Interviewer: The target is a DUF4258 domain-containing protein from Nitrososphaerota incertae sedis.

Target sequence: MPVRKIRIILTNHCKARAVERYVTTQDISKIISNPVQTIYDEERQNYKSFGKAEKPPYPEQPYLVAIHNKINTSVRVITVMWTDKGGLKIIGFNKI

Starting nanobody, numbered sequentially: EVQLVESGGGLVQAGGSLRLSCVASGIIIKDHIIAWYRQPPGNERDWVATIGGDKTVYADSVKGRFTVSRDNAKNTLYLQMNSLEPEDTATYYCWDHFERIWGQGTLVTVSS

Modelled complex:
């Protein structure tokens, strides 16, 4: 089967957060394409995905979280943030 | 300016208890995600516990012995440490997730 590329669309909010937080488009692409875990937020009706960075801009916060819509041929990423193990647990991740 | 100031550290015998405080200024702690970390002598900083909203999570090594609480009126976070072991000896730091700042730390020494 051919590997399909997911078209990643950043909202204006996400672009602003990525600049402020030193998140590259490559960082986002990695966690969208190969997240450690994706969970669904029933209340907000969106998805949250996380991955561990190789060169995090904040060493104490090596995990990147993206909030996004359902992934199919494309995905809209709403915001991104760096966090640590405790933050992942607070957000609801359990495959840390 | 945002500041976090830890206090309450000291020398305590194994099996004893100690309560640490983290007083915040420049933020409202109930609106932030704040963590306790500790750095044992000669080692890296280890995560201890995190509070955000109404949730609190703990490292496995401290579950059942340590409790985080918050006094919003005093803008202060507490770490209650019970059944202390020599391995809990460390400088304890609070850390604000959003501002990405550390306090200066408070030393806890647990003697056998």
């Amino acid at each position: 089967m051919p590997v399909r590329k997911i078209r990643i669309i950043l909202t204006n909010h996400c672009k602003a957060r990525a600049v402020e937080r030193y998140v590259t488009t490559q960082d986002i692409s990695k966690i969208i394409s190969n997240p450690v875990q994706t969970i669904y937020d029933e209340e907000r009706q969106n998805y949250k995905s996380f991955g561990k960075a190789e060169k995090p801009p904040y060493p104490e916060q090596p995990y990147l979280v993206a909030i996004h819509n359902k992934i199919n041929t494309s995905v809209r990423v709403i915001t991104v943030m760096w966090t640590d193990k405790g933050g992942l647990k607070i957000i609801g991740f359990n495959k840390i | 300016e945002v500041q976090l100031v830890e206090s309450g550290g000291g020398l305590v015998q194994a099996g004893g208890s100690l309560r640490l405080s983290c007083v915040a200024s420049g933020i409202i702690i109930k609106d932030h995600i704040i963590a306790w970390y500790r750095q044992p002598p000669g080692n890296e900083r280890d995560w201890v516990a995190t509070i955000g909203g109404d949730k609190t999570v703990y490292a496995d090594s401290v579950k059942g012995r340590f409790t985080v609480s918050r006094d919003n009126a005093k803008n202060t976070l507490y770490l209650q440490m019970n059944s202390l072991e020599p391995e809990d000896t460390a400088t304890y730091y609070c850390w604000d997730h959003f501002e990405r700042i550390w306090g200066q730390g408070t030393l806890v020494t647990v003697s056998s």

All structures and outcomes here are computed predictions, not measurements.

What is I33P+W95Y likely to do to binding? The binder's Ile33, in CDR1, grazes target Ile90, and Trp95, in CDR3, rests against target Gln61.

Designer: Likely diminish it greatly. No reliable complex emerges. Proline may distort the backbone, or tyrosine may fill tryptophan's space poorly.

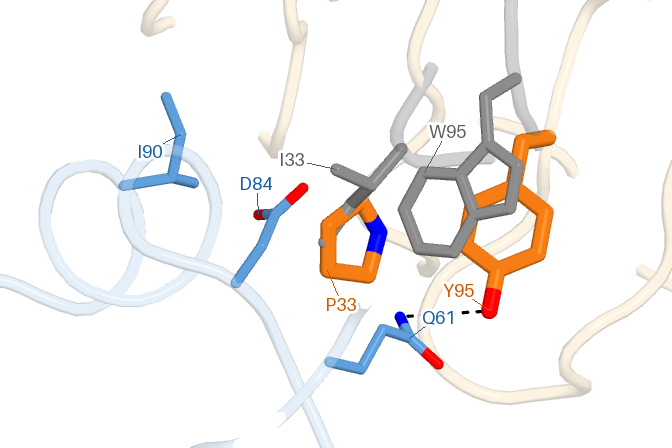
W95Y+I33P near target Gln61, Asp84 and Ile90, with old side chains gray, new ones orange and target residues blue. Each close-up shows one of several predicted models, with close polar atoms joined by dashes; only those that persist from model to model count as bonds in the text.

Interviewer: Val57, in CDR2, lies against target Gly86, Lys89 and Ile90. Is V57A predicted to bind more poorly than the parent, our best design so far?

Designer: No, better, and it becomes the parent. Alanine keeps the Lys89 contact, and its smaller size may let the target's helix settle closer.

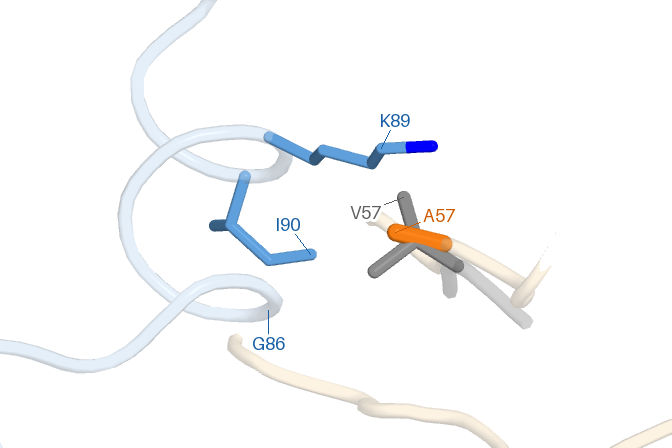
V57A beside target Gly86, Lys89 and Ile90.

Interviewer: Sort I28S+F98E as stronger, weaker or unchanged. Neither Ile28 in CDR1 nor Phe98 in CDR3 steadily touches the target.

Designer: A stronger predicted binder, so both swaps carry forward. Neither new residue makes steady contact either, leaving the gain unexplained.

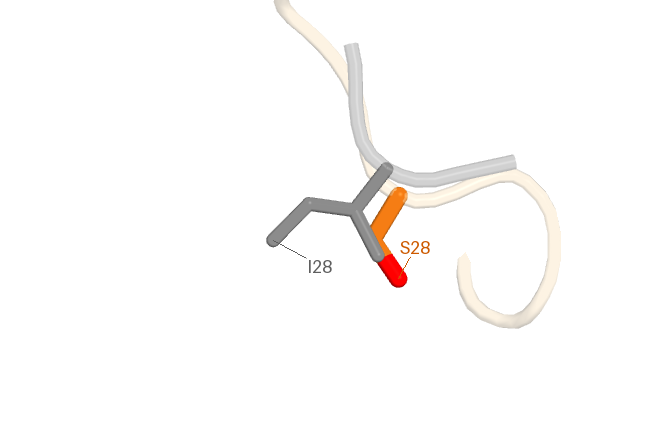
I28S, with no target residue close enough to draw.

Interviewer: In CDR2, Thr50 contacts target Gly86 and Ile90, Lys55 hydrogen-bonds to Ile90's backbone, and Gly52 and Thr56 skim that residue. Is it correct that T50L+G52P+K55D+T56L outperforms the parent?

Designer: No, it is predicted to underperform badly, with no dependable pose. Proline could bend the loop, and aspartate cannot donate lysine's hydrogen bond, but no single swap can be blamed.

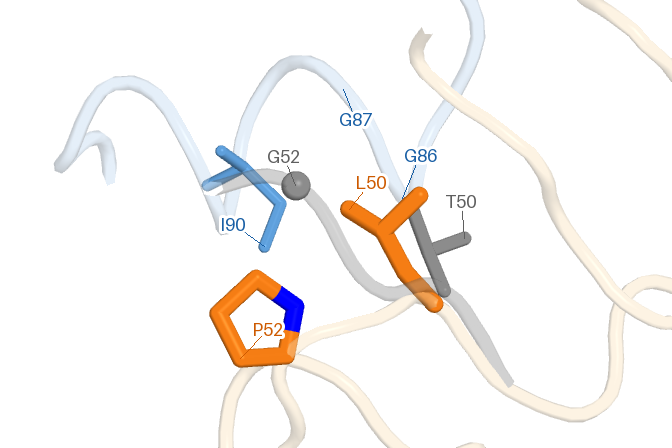
T50L and G52P, laid onto the parent's pose, near target Gly86, Gly87 and Ile90.

Interviewer: Trp95 now lies against target Glu60, Gln61 and Asp84. What is W95K likely to do?

Designer: Likely weaken binding sharply. Lysine only brushes Glu60 and Gln61, and the binder's His97 loses a hydrogen bond to Gln61. Despite the nearby acids, a positive charge seems a poor substitute for a broad ring.

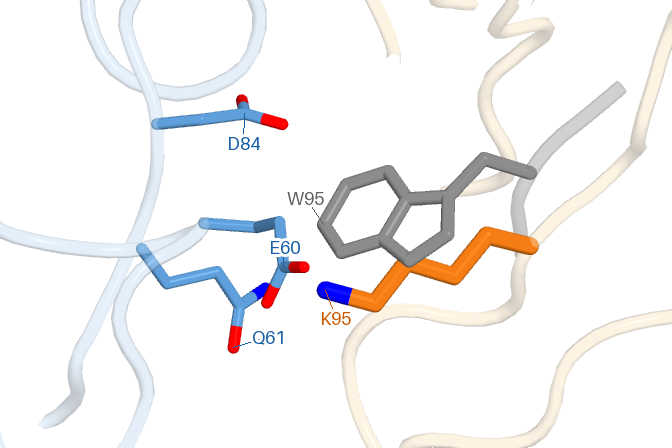
W95K near target Glu60, Gln61 and Asp84.

Interviewer: T50A+K55Q changes the threonine against target Gly86 and Ile90 and the lysine bonded to Ile90's backbone. Is it a poorer binder?

Designer: Yes, much poorer in the prediction. Both positions still touch the helix, but the backbone bond disappears, and the binder's Trp47 and Trp95 lose contact with target Lys89 and Asp84, respectively. The fit may have shifted.

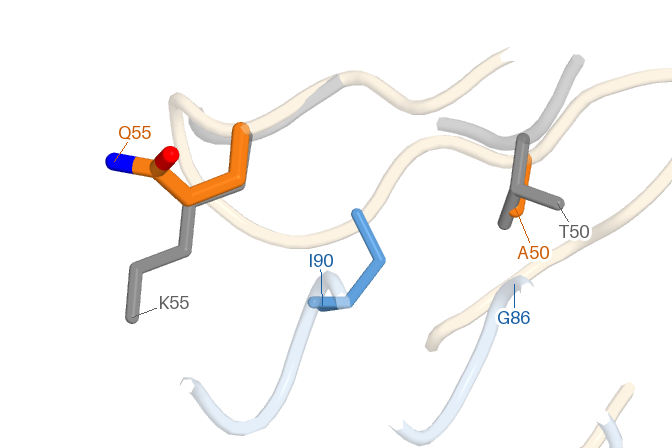
T50A+K55Q beside target Gly86 and Ile90.

Interviewer: Which bin for G52T+A57P+Y58F+R100P: stronger, weaker or unchanged? The three CDR2 residues lie along target Lys89 and Ile90. Arg100, in CDR3, contacts target Tyr58 and hydrogen-bonds to Gln61.

Designer: Predicted far weaker, with no convincing complex. Two prolines could strain the loops, and one removes arginine's hydrogen-bonding group.

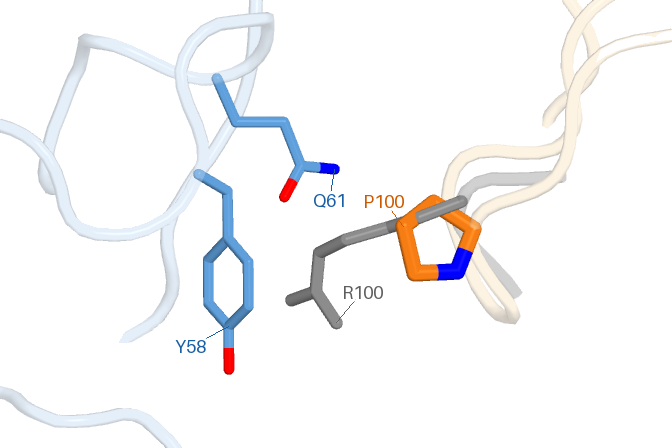
R100P, laid onto the parent's pose, near target Tyr58 and Gln61.

Interviewer: Would I33W+I34M+A57V+H97N outperform the parent? Ile33 and Ile34 lack steady contacts, Ala57 meets target Lys89 and Ile90, and His97 hydrogen-bonds to target Gln61 and Thr83.

Designer: No, it is expected to underperform. Trp33 reaches target Gly87 and Ile90, but Asn97 bonds only to Gln61. Restoring Val57 may also contribute, since alanine did better there.

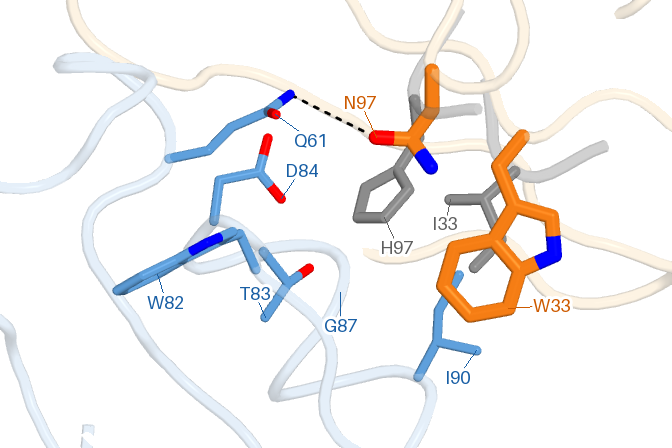
H97N and I33W near target Gln61, Thr83, Gly87 and Ile90.

Interviewer: Ile51, in CDR2, has no lasting target contact. What is I51L likely to do?

Designer: Likely nothing, so the parent stays. Leucine is similarly sized and hydrophobic, and makes no steady contact either.

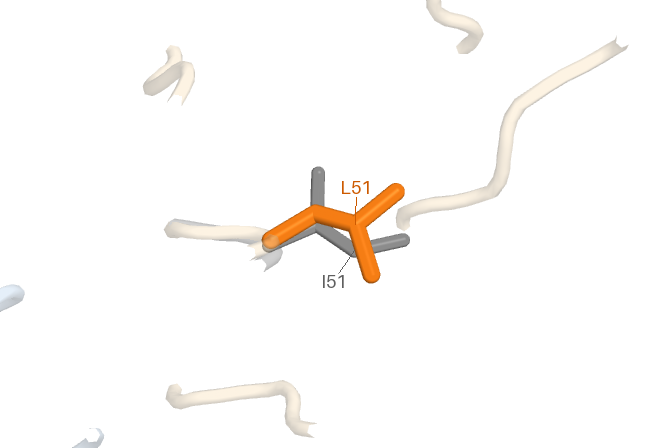
I51L, with no target residue near enough to show.

Interviewer: Is I33F+G52Y+Y58D+H97N a poorer binder? Ile33 has no steady partner, Gly52 and the binder's Tyr58 graze target Ile90 and Lys89, respectively, and His97 bonds to target Gln61 and Thr83.

Designer: No, it is predicted to bind better and becomes the parent. Phe33 nestles against target Met81, Gly87, Ile90 and Ile91, Tyr52 leans on Ile90, and Asn97 bonds to Trp82's backbone. Asp58 still only grazes Lys89. In the binder's framework, Arg45 gains a salt bridge to target Glu60, and Tyr37 bonds to Glu60's backbone and Gln61. Covering the hydrophobic patch plausibly helps, though this design cannot separate the four swaps.

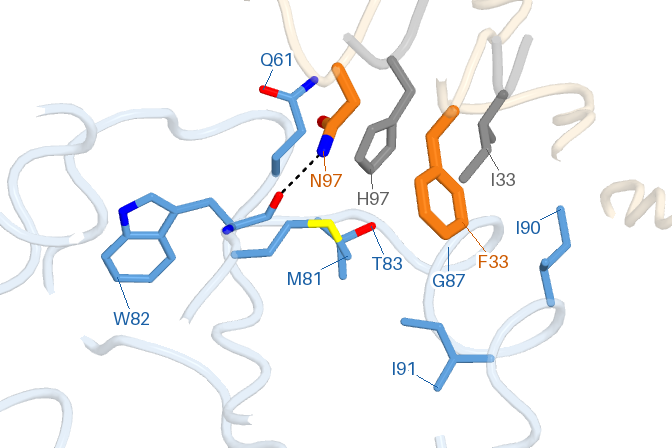
H97N and I33F near target Met81, Trp82, Gly87, Ile90 and Ile91.

Interviewer: Sort K55R+R100Y as stronger, weaker or unchanged. Lys55 touches target Ile90. Arg100 bonds to target Gln61 and lies against Tyr58 and the like-charged Arg21.

Designer: Much weaker, by prediction. Yet Arg55 bonds to Ile90's backbone, and Tyr100 removes the charge repulsion and bonds to target Trp82's backbone. Losing the Gln61 bond may matter, but the contacts don't clearly explain so large a drop.

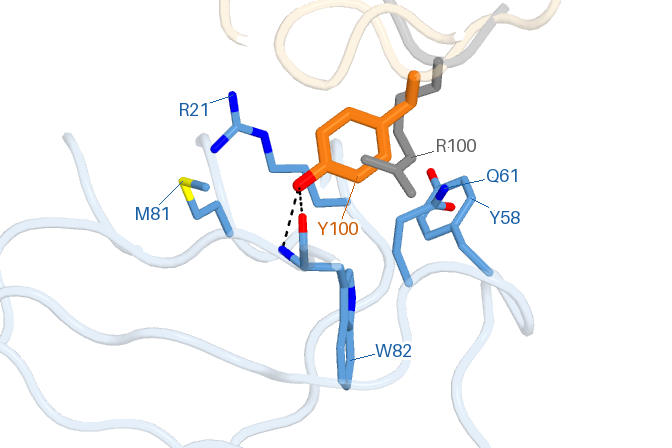
R100Y near target Arg21, Tyr58, Gln61 and Trp82.

Interviewer: Ala35, in CDR1, has no steady contact, while Trp95 rests on target Gln61. Does A35N+W95T outperform the parent?

Designer: No, its modelled binding falls far short. Asn35 just brushes target Asp84, Thr95 makes no steady contact, and the binder's Tyr37 loses its bonds to Glu60 and Gln61. Removing the large ring may leave a gap.

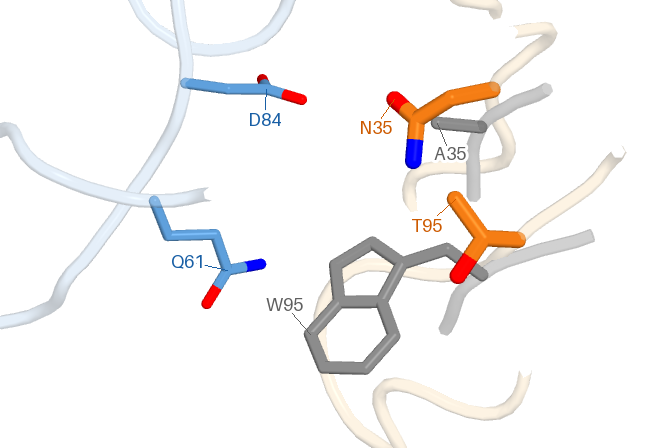
W95T+A35N near target Gln61 and Asp84.

Interviewer: What is W95N+R100W likely to do? Both original residues contact target Gln61, and Arg100 also meets target Arg21 and Tyr58.

Designer: Likely diminish binding severely, with no trustworthy pose. Both contacts with Gln61 are altered at once, and a tryptophan at 100 apparently cannot make up for it.

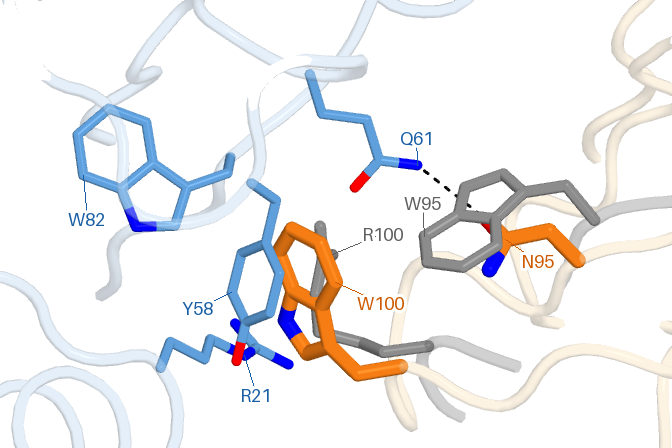
R100W+W95N near target Arg21, Tyr58, Gln61 and Trp82.

Interviewer: Phe33 sits against target Met81, Gly87, Ile90 and Ile91. Is F33I a poorer binder?

Designer: Yes, predicted to be far poorer. Isoleucine reaches only Ile90, and the binder's Asn97 loses its bond to target Trp82. This lone reversal shows that the parent depends on Phe33, probably because its flat ring spans the patch.

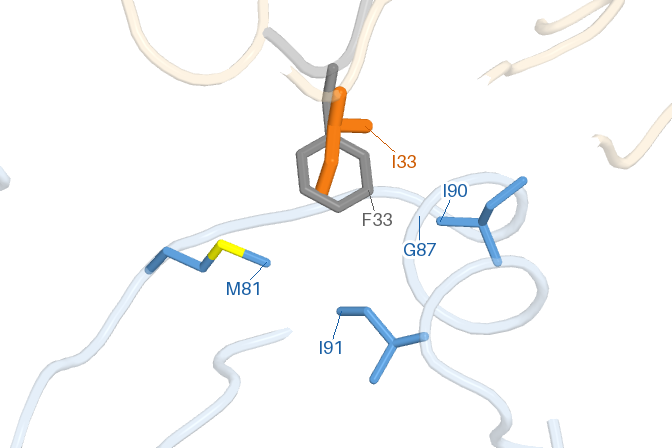
F33I near target Met81, Gly87, Ile90 and Ile91.

Interviewer: Which bin for S28N+F33W+A57V+E98F? Ser28 has no steady contact, Phe33 covers that patch, Ala57 meets target Lys89 and Ile90, and Glu98's backbone bonds to target Arg21.

Designer: A weaker predicted binder. Trp33 keeps phenylalanine's partners, but the bond to Arg21 goes, as do the binder's Asn97 bond to Trp82 and Thr50 contacts with the helix. Extra bulk at 33 and 57 may displace their neighbors.

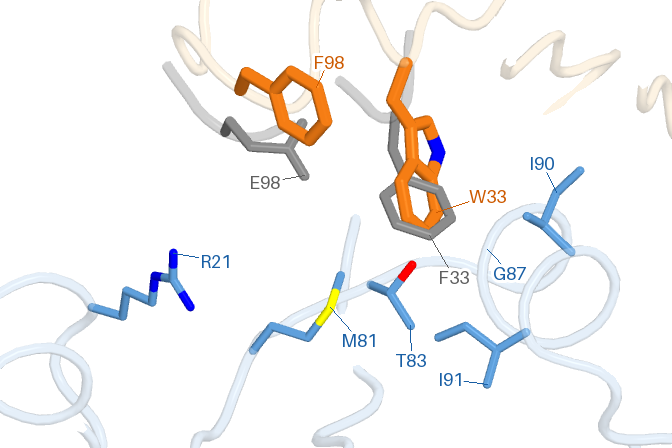
F33W and E98F near target Arg21, Met81, Gly87, Ile90 and Ile91.

Interviewer: Does F33W alone, replacing the ring on that same patch, outperform the parent?

Designer: No, it is predicted to underperform by a wide margin. Tryptophan keeps target Gly87 and Ile90 but loses Met81 and Ile91, and Asn97's bond to target Trp82 disappears again. The larger ring seems to fit awkwardly, though its contacts vary with the accompanying swaps.

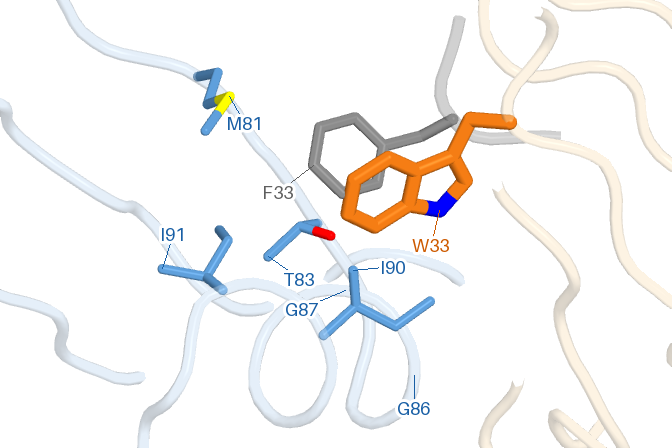
F33W near target Met81, Gly87, Ile90 and Ile91.

Interviewer: What is W95R likely to do, in place of the ring against target Gln61?

Designer: Likely diminish binding. Arginine hydrogen-bonds to Gln61, but the binder's Tyr37 loses its bonds to Glu60 and Gln61, and Phe33 loses target Ile91. Tryptophan's shape probably supports the surrounding contacts.

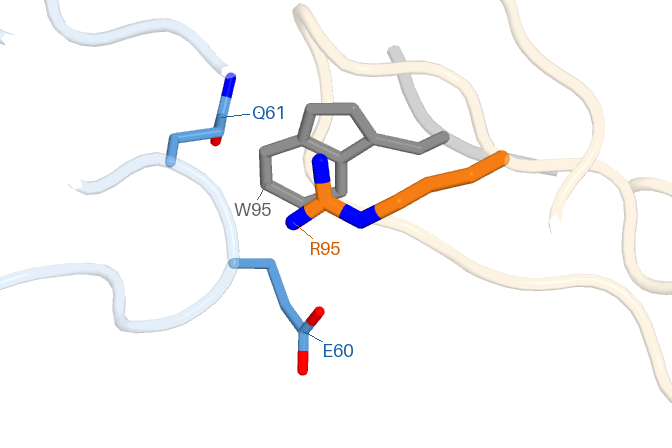
W95R near target Glu60 and Gln61.

Interviewer: Which design is best overall?

Designer: The one carrying I28S+I33F+G52Y+V57A+Y58D+H97N+F98E. It is predicted to bind far better than the start, with a confidently modelled interface.

Its sequence is: EVQLVESGGGLVQAGGSLRLSCVASGISIKDHFIAWYRQPPGNERDWVATIYGDKTADADSVKGRFTVSRDNAKNTLYLQMNSLEPEDTATYYCWDNEERIWGQGTLVTVSS

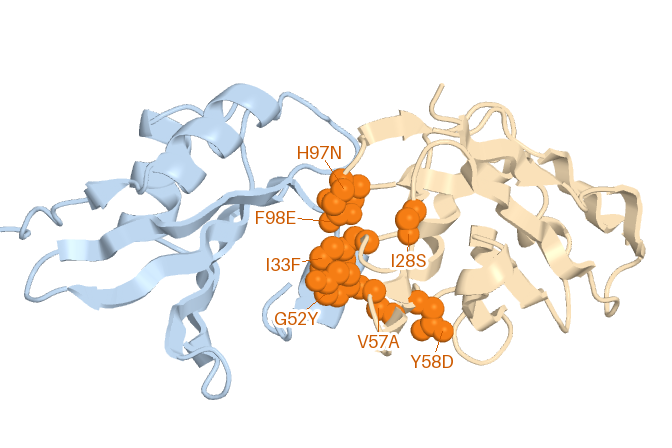
The whole final complex, with the target pale blue, the binder pale orange and side chains that differ from the start as orange spheres.

Interviewer: What does this target want from a binder?

Designer: The predictions favor phenylalanine at binder position 33, covering target Met81, Gly87, Ile90 and Ile91, tryptophan at 95 against Gln61, and a small alanine at 57 beside Lys89. Single swaps support all three.

Less directly, they favor keeping the binder's Thr50, Tyr52 and Lys55 around target Ile90, Asn97 bonded to Trp82's backbone, and Arg100 bonded to Gln61. The framework contributes too: Tyr37, Arg45 and Trp102 meet target Glu60, and Trp47 lies against Asp84, Lys85 and Gly86.

They disfavor isoleucine or tryptophan at 33 and charged replacements for Trp95. Every design with a new proline loses its pose, though always alongside other swaps. Throughout, fit appears to count for more than an added hydrogen bond.